# Tuning a minibinder against a Bacteroidota sorting-domain protein

The target is a secretion system C-terminal sorting domain-containing protein from Bacteroidota.

Target sequence: MKQAIILSFLTLLLYVNVQAQDATNAVKVFPNPATNVVNIIGLLNTSTAQITIRDINGNQVLHHQWRIKNNALNIPISNLKKGIYLISIRSDLQTIQRKFYKQ

Starting binder: SEEELRKNAEFLKNIVEQSIDEEGLRPWAQIFKKMPRPREIVELALAEYAPSDPEVREGLERFRRILEEVLAQ

Modelled complex:
Amino acid sequence: MKQAIILSFLTLLLYVNVQAQDATNAVKVFPNPATNVVNIIGLLNTSTAQITIRDINGNQVLHHQWRIKNNALNIPISNLKKGIYLISIRSDLQTIQRKFYKQ
Amino acid sequence: SEEELRKNAEFLKNIVEQSIDEEGLRPWAQIFKKMPRPREIVELALAEYAPSDPEVREGLERFRRILEEVLAQ
Repeated sequence: MKQAIILSFLTLLLYVNVQAQDATNAVKVFPNPATNVVNIIGLLNTSTAQITIRDINGNQVLHHQWRIKNNALNIPISNLKKGIYLISIRSDLQTIQRKFYKQ
Repeated sequence: SEEELRKNAEFLKNIVEQSIDEEGLRPWAQIFKKMPRPREIVELALAEYAPSDPEVREGLERFRRILEEVLAQ
């Protein structure tokens, strides 16, 4: 009885994780590598989202409040140095994190 | 080419729809400065998209001001 309850709880936890990951897996970042612009699709539309880009040292290199329309964002990155970056998109509907390489 | 100009004008329309404030548009103006005929891109976007959408018109007019500042630097 005790082991069956534990297995049911673990199965439920795995199920919830899969559902949450499915929603975030719809979000794509391209091109990667990117030169002047990085595009993000599969986002939920919202009137205000916080967009932050950080470099590998954790330094914030871009921060804007933008509207998401057509389930997408276009982000200007031509002023960034070559390297790996983490982009975070936060709104009342979603929180997305993705990395990309600036070439 | 005229096709490239039209594509860039449509792209600009999408950018102004995305941007809430001037700070969001300034990095874009730096990119557009490097494009061929940047002022003509703005005027084409205004001609094509401003009559039907006042919010887009306001965004494009804001971008035009920022682009002129960037071009003067």

Every structure and binding effect here is a model's prediction, and none has been measured.

## Q18F

Problem: Binder Gln18 packs against the target's Trp66 and Leu73 and hydrogen-bonds to the backbones of Arg67 and Asn74. Does Q18F give better predicted affinity than the starting design?

Solution: No, poorer affinity, with no reliable pose. Phenylalanine lacks glutamine's amide, which probably anchors the binder to the target's backbone.

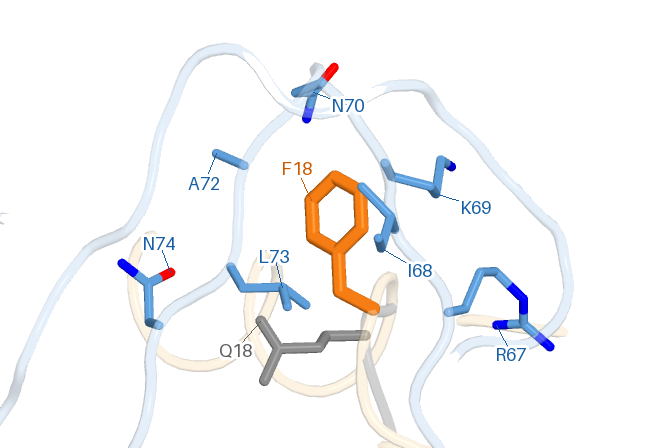
Q18F, laid onto the starting pose near target Arg67, Leu73 and Asn74, with the old side chain gray, the new one orange and target residues blue. Dashes in these pictures mark polar contacts in a single prediction; only those that persist from model to model count as bonds in the text.

## S19N

Problem: Binder loop residue Ser19 grazes target Trp66 and Arg67. Is S19N predicted to be harmful or helpful?

Solution: Neither, apparently. Asn19 packs against and hydrogen-bonds to target Trp66, and binder Asp21 gains hydrogen bonds. Binder Ile20 loses some packing, which may cancel those gains.

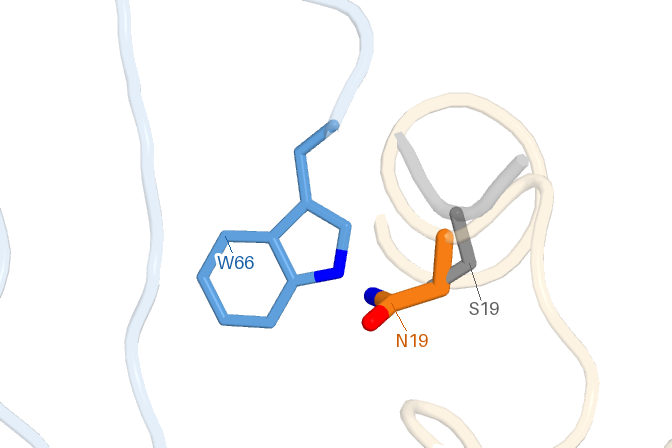
S19N beside target Trp66.

## E55Y

Problem: Glu55, on binder helix 4, forms a salt bridge with target Arg67. If built, would the E55Y mutant beat the starting design?

Solution: Probably not; they are predicted to be even. Tyr55 packs against that arginine instead, suggesting the salt bridge is replaceable.

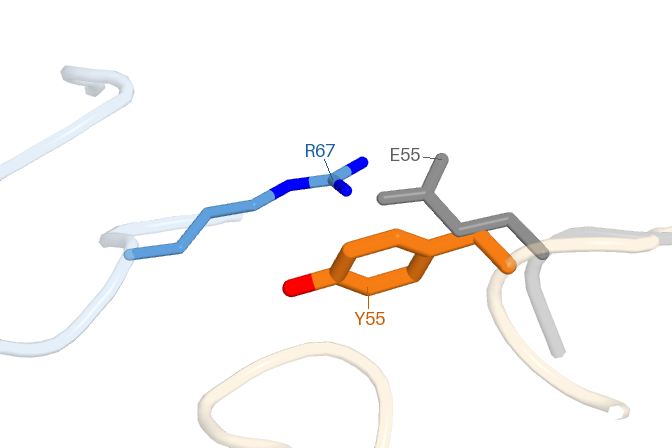
E55Y beside target Arg67.

## S19I

Problem: Binder Ser19 only brushes target Trp66 and Arg67. Is S19I expected to increase affinity?

Solution: No; a decrease is expected, and the pose is uncertain. A branched, greasy side chain may suit this loop less well than serine or asparagine.

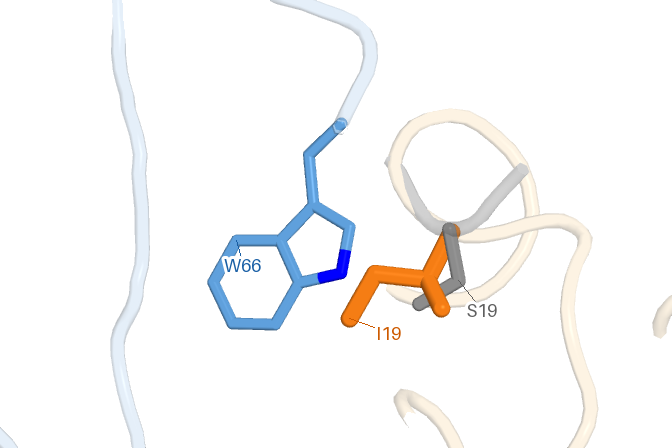
S19I beside target Trp66.

## E17D and I20P

Problem: Binder Glu17 has a salt bridge to target Lys69 and a backbone hydrogen bond to Arg67. Binder Ile20 rests on target Thr48, Gln65 and Trp66. Do E17D and I20P together improve predicted binding, or are they a liability?

Solution: Neither; the pair is neutral. With no dependable pose, contacts cannot explain why. The starting design remains the current lead.

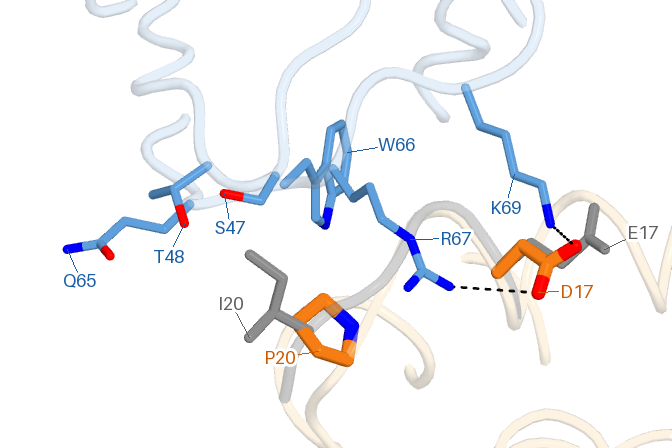
E17D and I20P near target Thr48, Gln65, Trp66, Arg67 and Lys69.

## W28F

Problem: Trp28, on binder helix 2, packs against target Val37, Asn74, Ile75 and Pro76. Does W28F give better predicted affinity than the current lead?

Solution: Yes, better affinity, and this mutant becomes the current lead. Phe28 sits against target Trp66, Asn74 and Pro76, while binder Phe11, Gln18 and Ile31 gain packing. The smaller ring may let its neighbors settle closer.

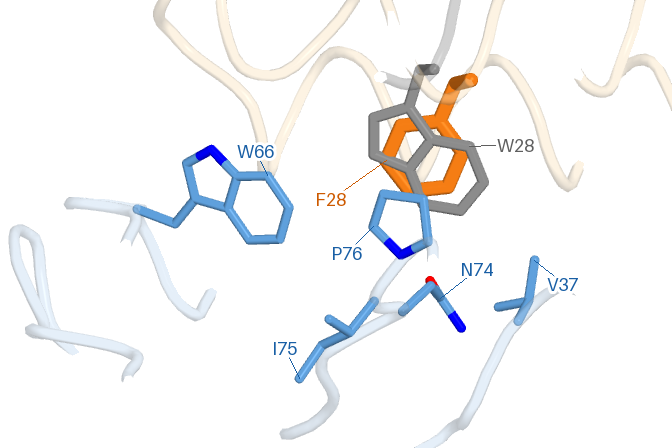
W28F among target Val37, Trp66, Asn74, Ile75 and Pro76.

## F28L

Problem: Binder Phe28 now contacts target Trp66, Asn74 and Pro76. Is F28L predicted to be harmful or helpful?

Solution: Very harmful, apparently, and no convincing pose emerges. Leucine is hydrophobic too, but this patch seems to need a flat aromatic face.

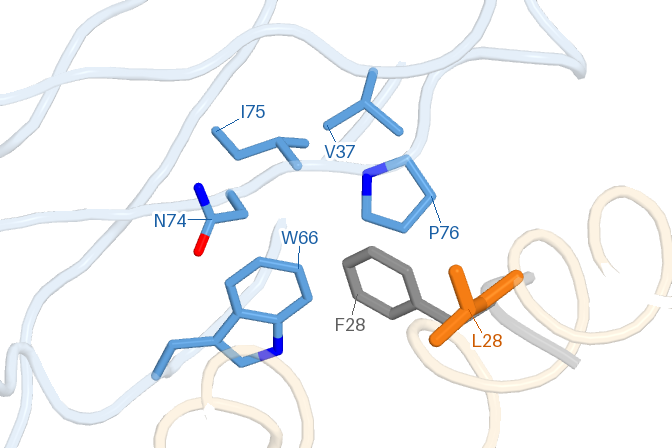
F28L near target Trp66, Asn74 and Pro76.

## E17R

Problem: Binder Glu17 pairs with target Lys69 and hydrogen-bonds to Arg67 and Asn70. Would the E17R mutant outbind the current lead?

Solution: Probably not; it is predicted to fall short. Arg17 keeps the backbone bond but brings a positive charge close to target Lys69, likely turning attraction into repulsion.

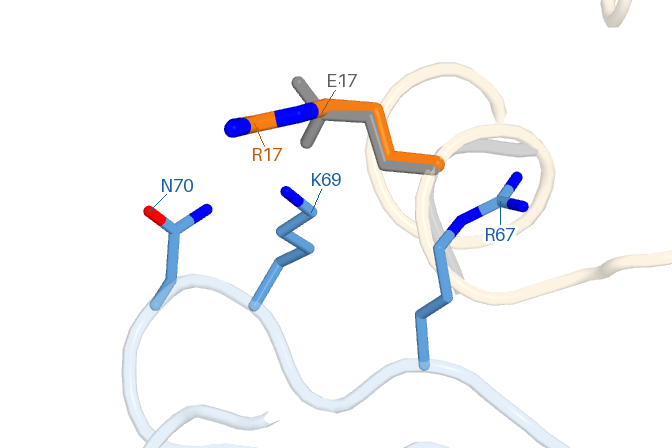
E17R near target Arg67, Lys69 and Asn70.

## I31A

Problem: Ile31, on binder helix 2, leans on target Asn36 and Pro76. Is I31A expected to increase affinity?

Solution: No; a large decrease is expected, with no trustworthy pose. Alanine is probably too short to cover the target's proline ring.

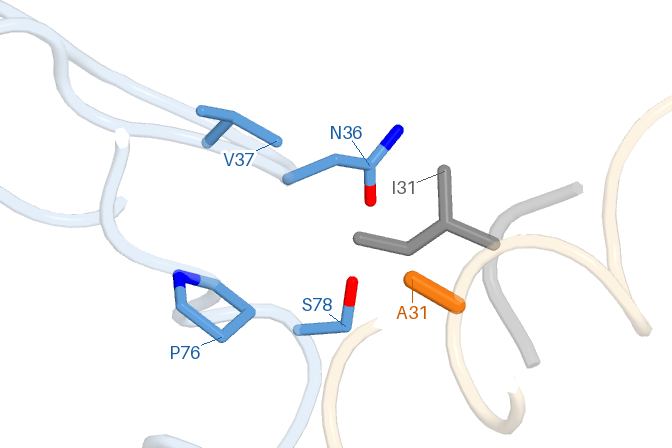
I31A near target Asn36 and Pro76.

## F28L and Q30E

Problem: Binder Phe28 packs against target Trp66, Asn74 and Pro76, while binder Gln30 makes no lasting contact. Does combining F28L with Q30E improve predicted binding, or is it a liability?

Solution: It's a major liability, and the pose is unresolved. F28L alone fares similarly, so the missing ring could explain it. Q30E offers no visible rescue.

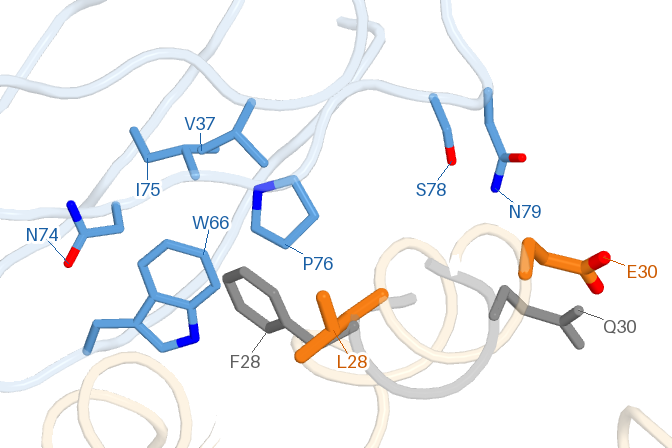
F28L and Q30E near target Trp66, Asn74, Pro76 and Ser78.

## E17D

Problem: Binder Glu17 engages target Arg67, Lys69 and Asn70. Does E17D alone give better predicted affinity than the current lead?

Solution: Yes, far better, so it joins W28F in the current lead. Asp17 keeps the salt bridge and backbone bond. Binder Gln18, Ser19 and Gly24 gain hydrogen bonds to target Asn74, Arg67 and Trp66, respectively. The shorter acid may draw this stretch closer to the target.

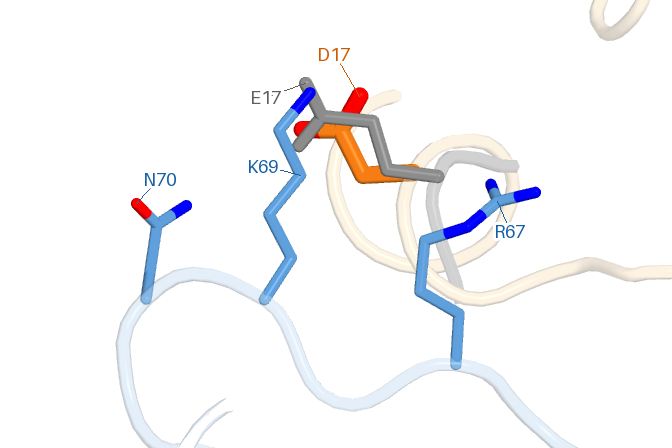
E17D near target Arg67, Lys69 and Asn70.

## F11Y and E23P

Problem: Binder Phe11 lies against target Val37 and Asn74, and binder Glu23 skims target His64. Are F11Y and E23P together predicted to be harmful or helpful?

Solution: Very harmful, apparently, leaving no reliable pose. The added hydroxyl may fit poorly, or proline may disturb helix 2. Neither replacement is tested alone.

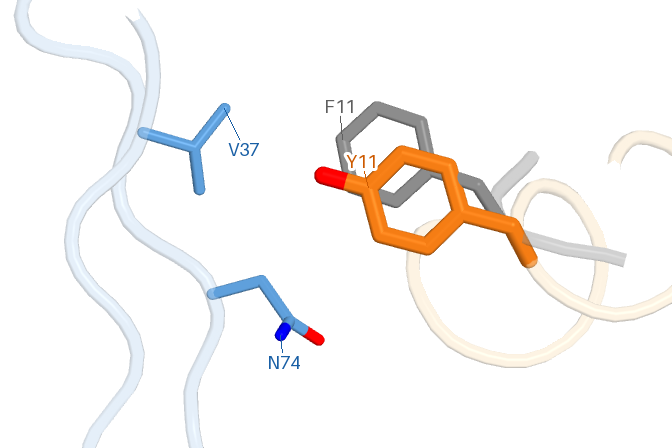
F11Y beside target Val37 and Asn74.

## I20A

Problem: Binder Ile20 covers target Thr48, Gln65, Trp66 and Arg67. If built, would the I20A mutant beat the current lead?

Solution: Probably not; it is predicted to fall far short. Ala20 holds no steady contact, and the hydrogen bonds gained with E17D disappear. Isoleucine's packing may have been steadying the loop.

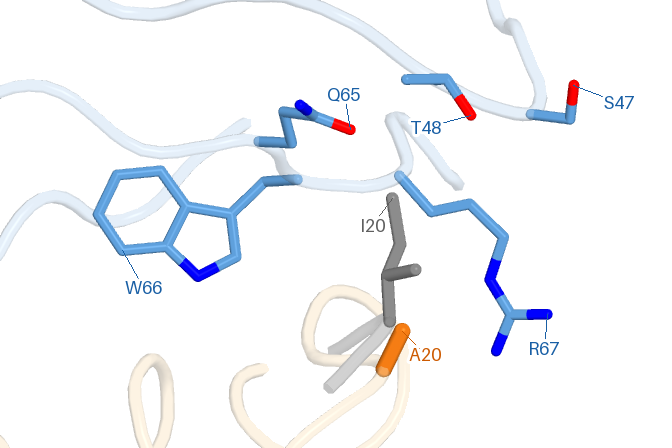
I20A near target Thr48, Gln65, Trp66 and Arg67.

## S19G

Problem: Binder Ser19 now makes a backbone hydrogen bond to target Arg67. Is S19G expected to increase affinity?

Solution: No; a steep decrease is expected. Gly19 loses that bond, and binder Ile20 slips off target Thr48 and Gln65. With isoleucine next door, glycine may leave the loop too loose.

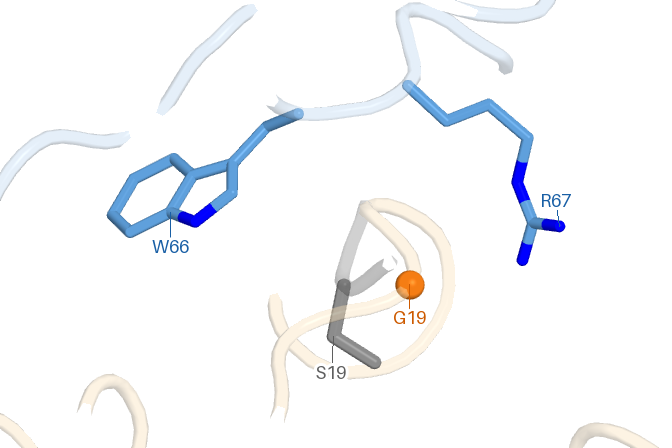
S19G near target Trp66 and Arg67.

## D17L

Problem: Binder Asp17 forms a salt bridge with target Lys69 and a backbone bond to Arg67. Does D17L improve predicted binding, or is it a liability?

Solution: It's a serious liability. Leu17 retains the packing and backbone bond but cannot form the salt bridge. Binder Glu55 pairs with the lysine instead, yet the charge seems to matter most at position 17.

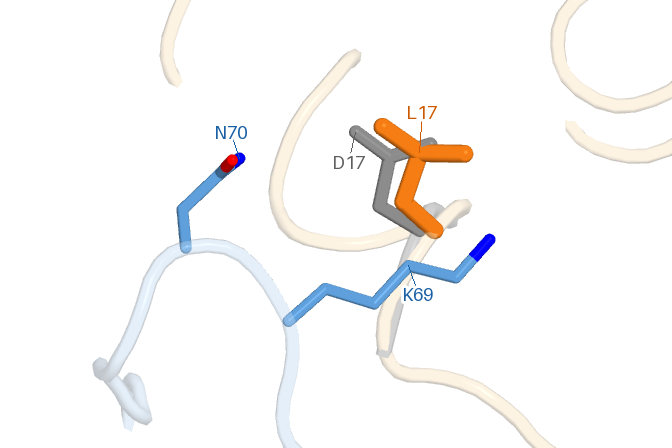
D17L near target Lys69 and Asn70.

## F28I and I31Q

Problem: Binder Phe28 contacts target Trp66, Asn74, Ile75 and Pro76, and binder Ile31 touches target Pro76 and Ser78. Do F28I and I31Q give better predicted affinity than the current lead?

Solution: No, much poorer affinity, without a credible pose. Losing the ring, adding polarity beside the target's proline, or both could be responsible.

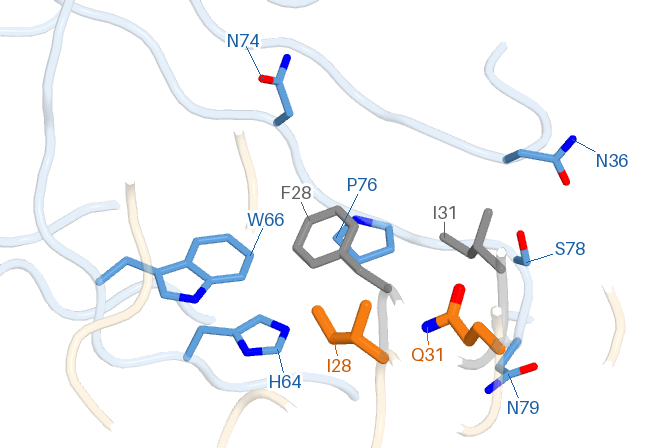
F28I and I31Q near target Trp66, Asn74, Pro76 and Ser78.

## D17E and I20P

Problem: Binder Asp17 pairs with target Lys69, while binder Ile20 spans target Thr48, Gln65, Trp66 and Arg67. Are D17E and I20P together predicted to be harmful or helpful?

Solution: Very harmful, apparently. Glu17 keeps the salt bridge, but Pro20 makes only glancing contact, and the hydrogen bonds gained with E17D vanish. Undoing that replacement plausibly accounts for some of the drop; proline's share is unclear.

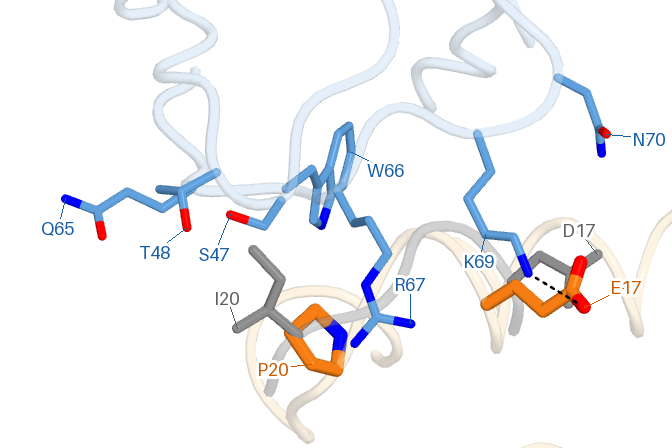
D17E and I20P near target Gln65, Trp66, Arg67 and Lys69.

## S19G and I20P

Problem: Binder Ser19 bonds through its backbone to target Arg67, and binder Ile20 rests on target Thr48, Gln65, Trp66 and Arg67. Would a mutant with S19G and I20P beat the current lead?

Solution: Most likely, yes, by the prediction, and both replacements are kept. Gly19 only grazes the target, but Pro20 packs against target Trp66. Binder Asn14 and Asp17 gain hydrogen bonds to target Asn70, although Gln18 and Gly24 lose bonds elsewhere. Since S19G alone does badly, flexible glycine and rigid proline may form a favorable turn together.

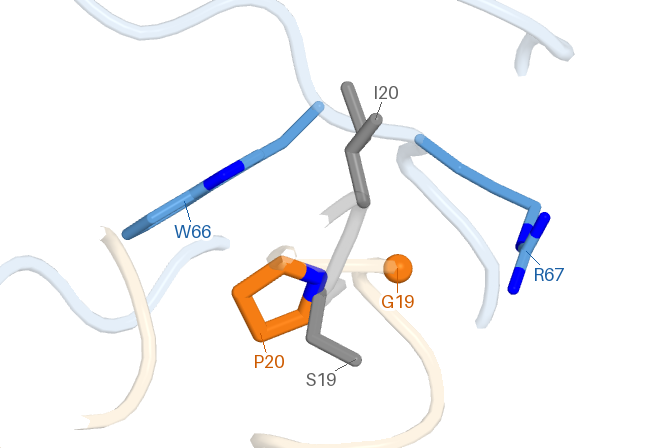
S19G and I20P near target Trp66 and Arg67, with the unedited binder laid onto the mutant's pose.

## The final design

The best design overall carries E17D, S19G, I20P and W28F. It is predicted to bind far better than the start, with a confidently modelled interface.

Final binder: SEEELRKNAEFLKNIVDQGPDEEGLRPFAQIFKKMPRPREIVELALAEYAPSDPEVREGLERFRRILEEVLAQ

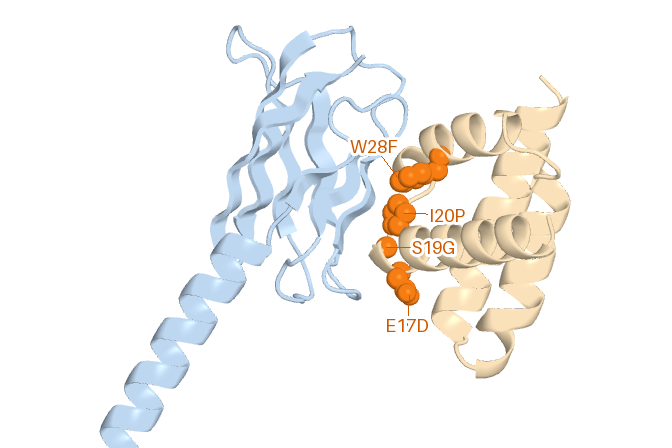
The final complex, with the target pale blue, the binder pale orange and side chains that differ from the start as orange spheres.

## What this target wants

The predictions favor a short acid at binder position 17, facing target Lys69 and Asn70, and glutamine at 18, bonding to the backbones of target Arg67 and Asn74. They disfavor arginine or leucine at 17 and phenylalanine at 18.

Around target Pro76, they favor hydrophobic cover: phenylalanine at binder position 28, ahead of tryptophan and well ahead of leucine, and isoleucine rather than alanine at 31. Binder Phe11 adds packing against target Val37 and Asn74, though it is never varied alone.

Binder positions 19 and 20 are best chosen as a pair. The predictions favor glycine followed by proline against target Trp66, and argue against glycine before isoleucine, isoleucine at 19 and alanine at 20.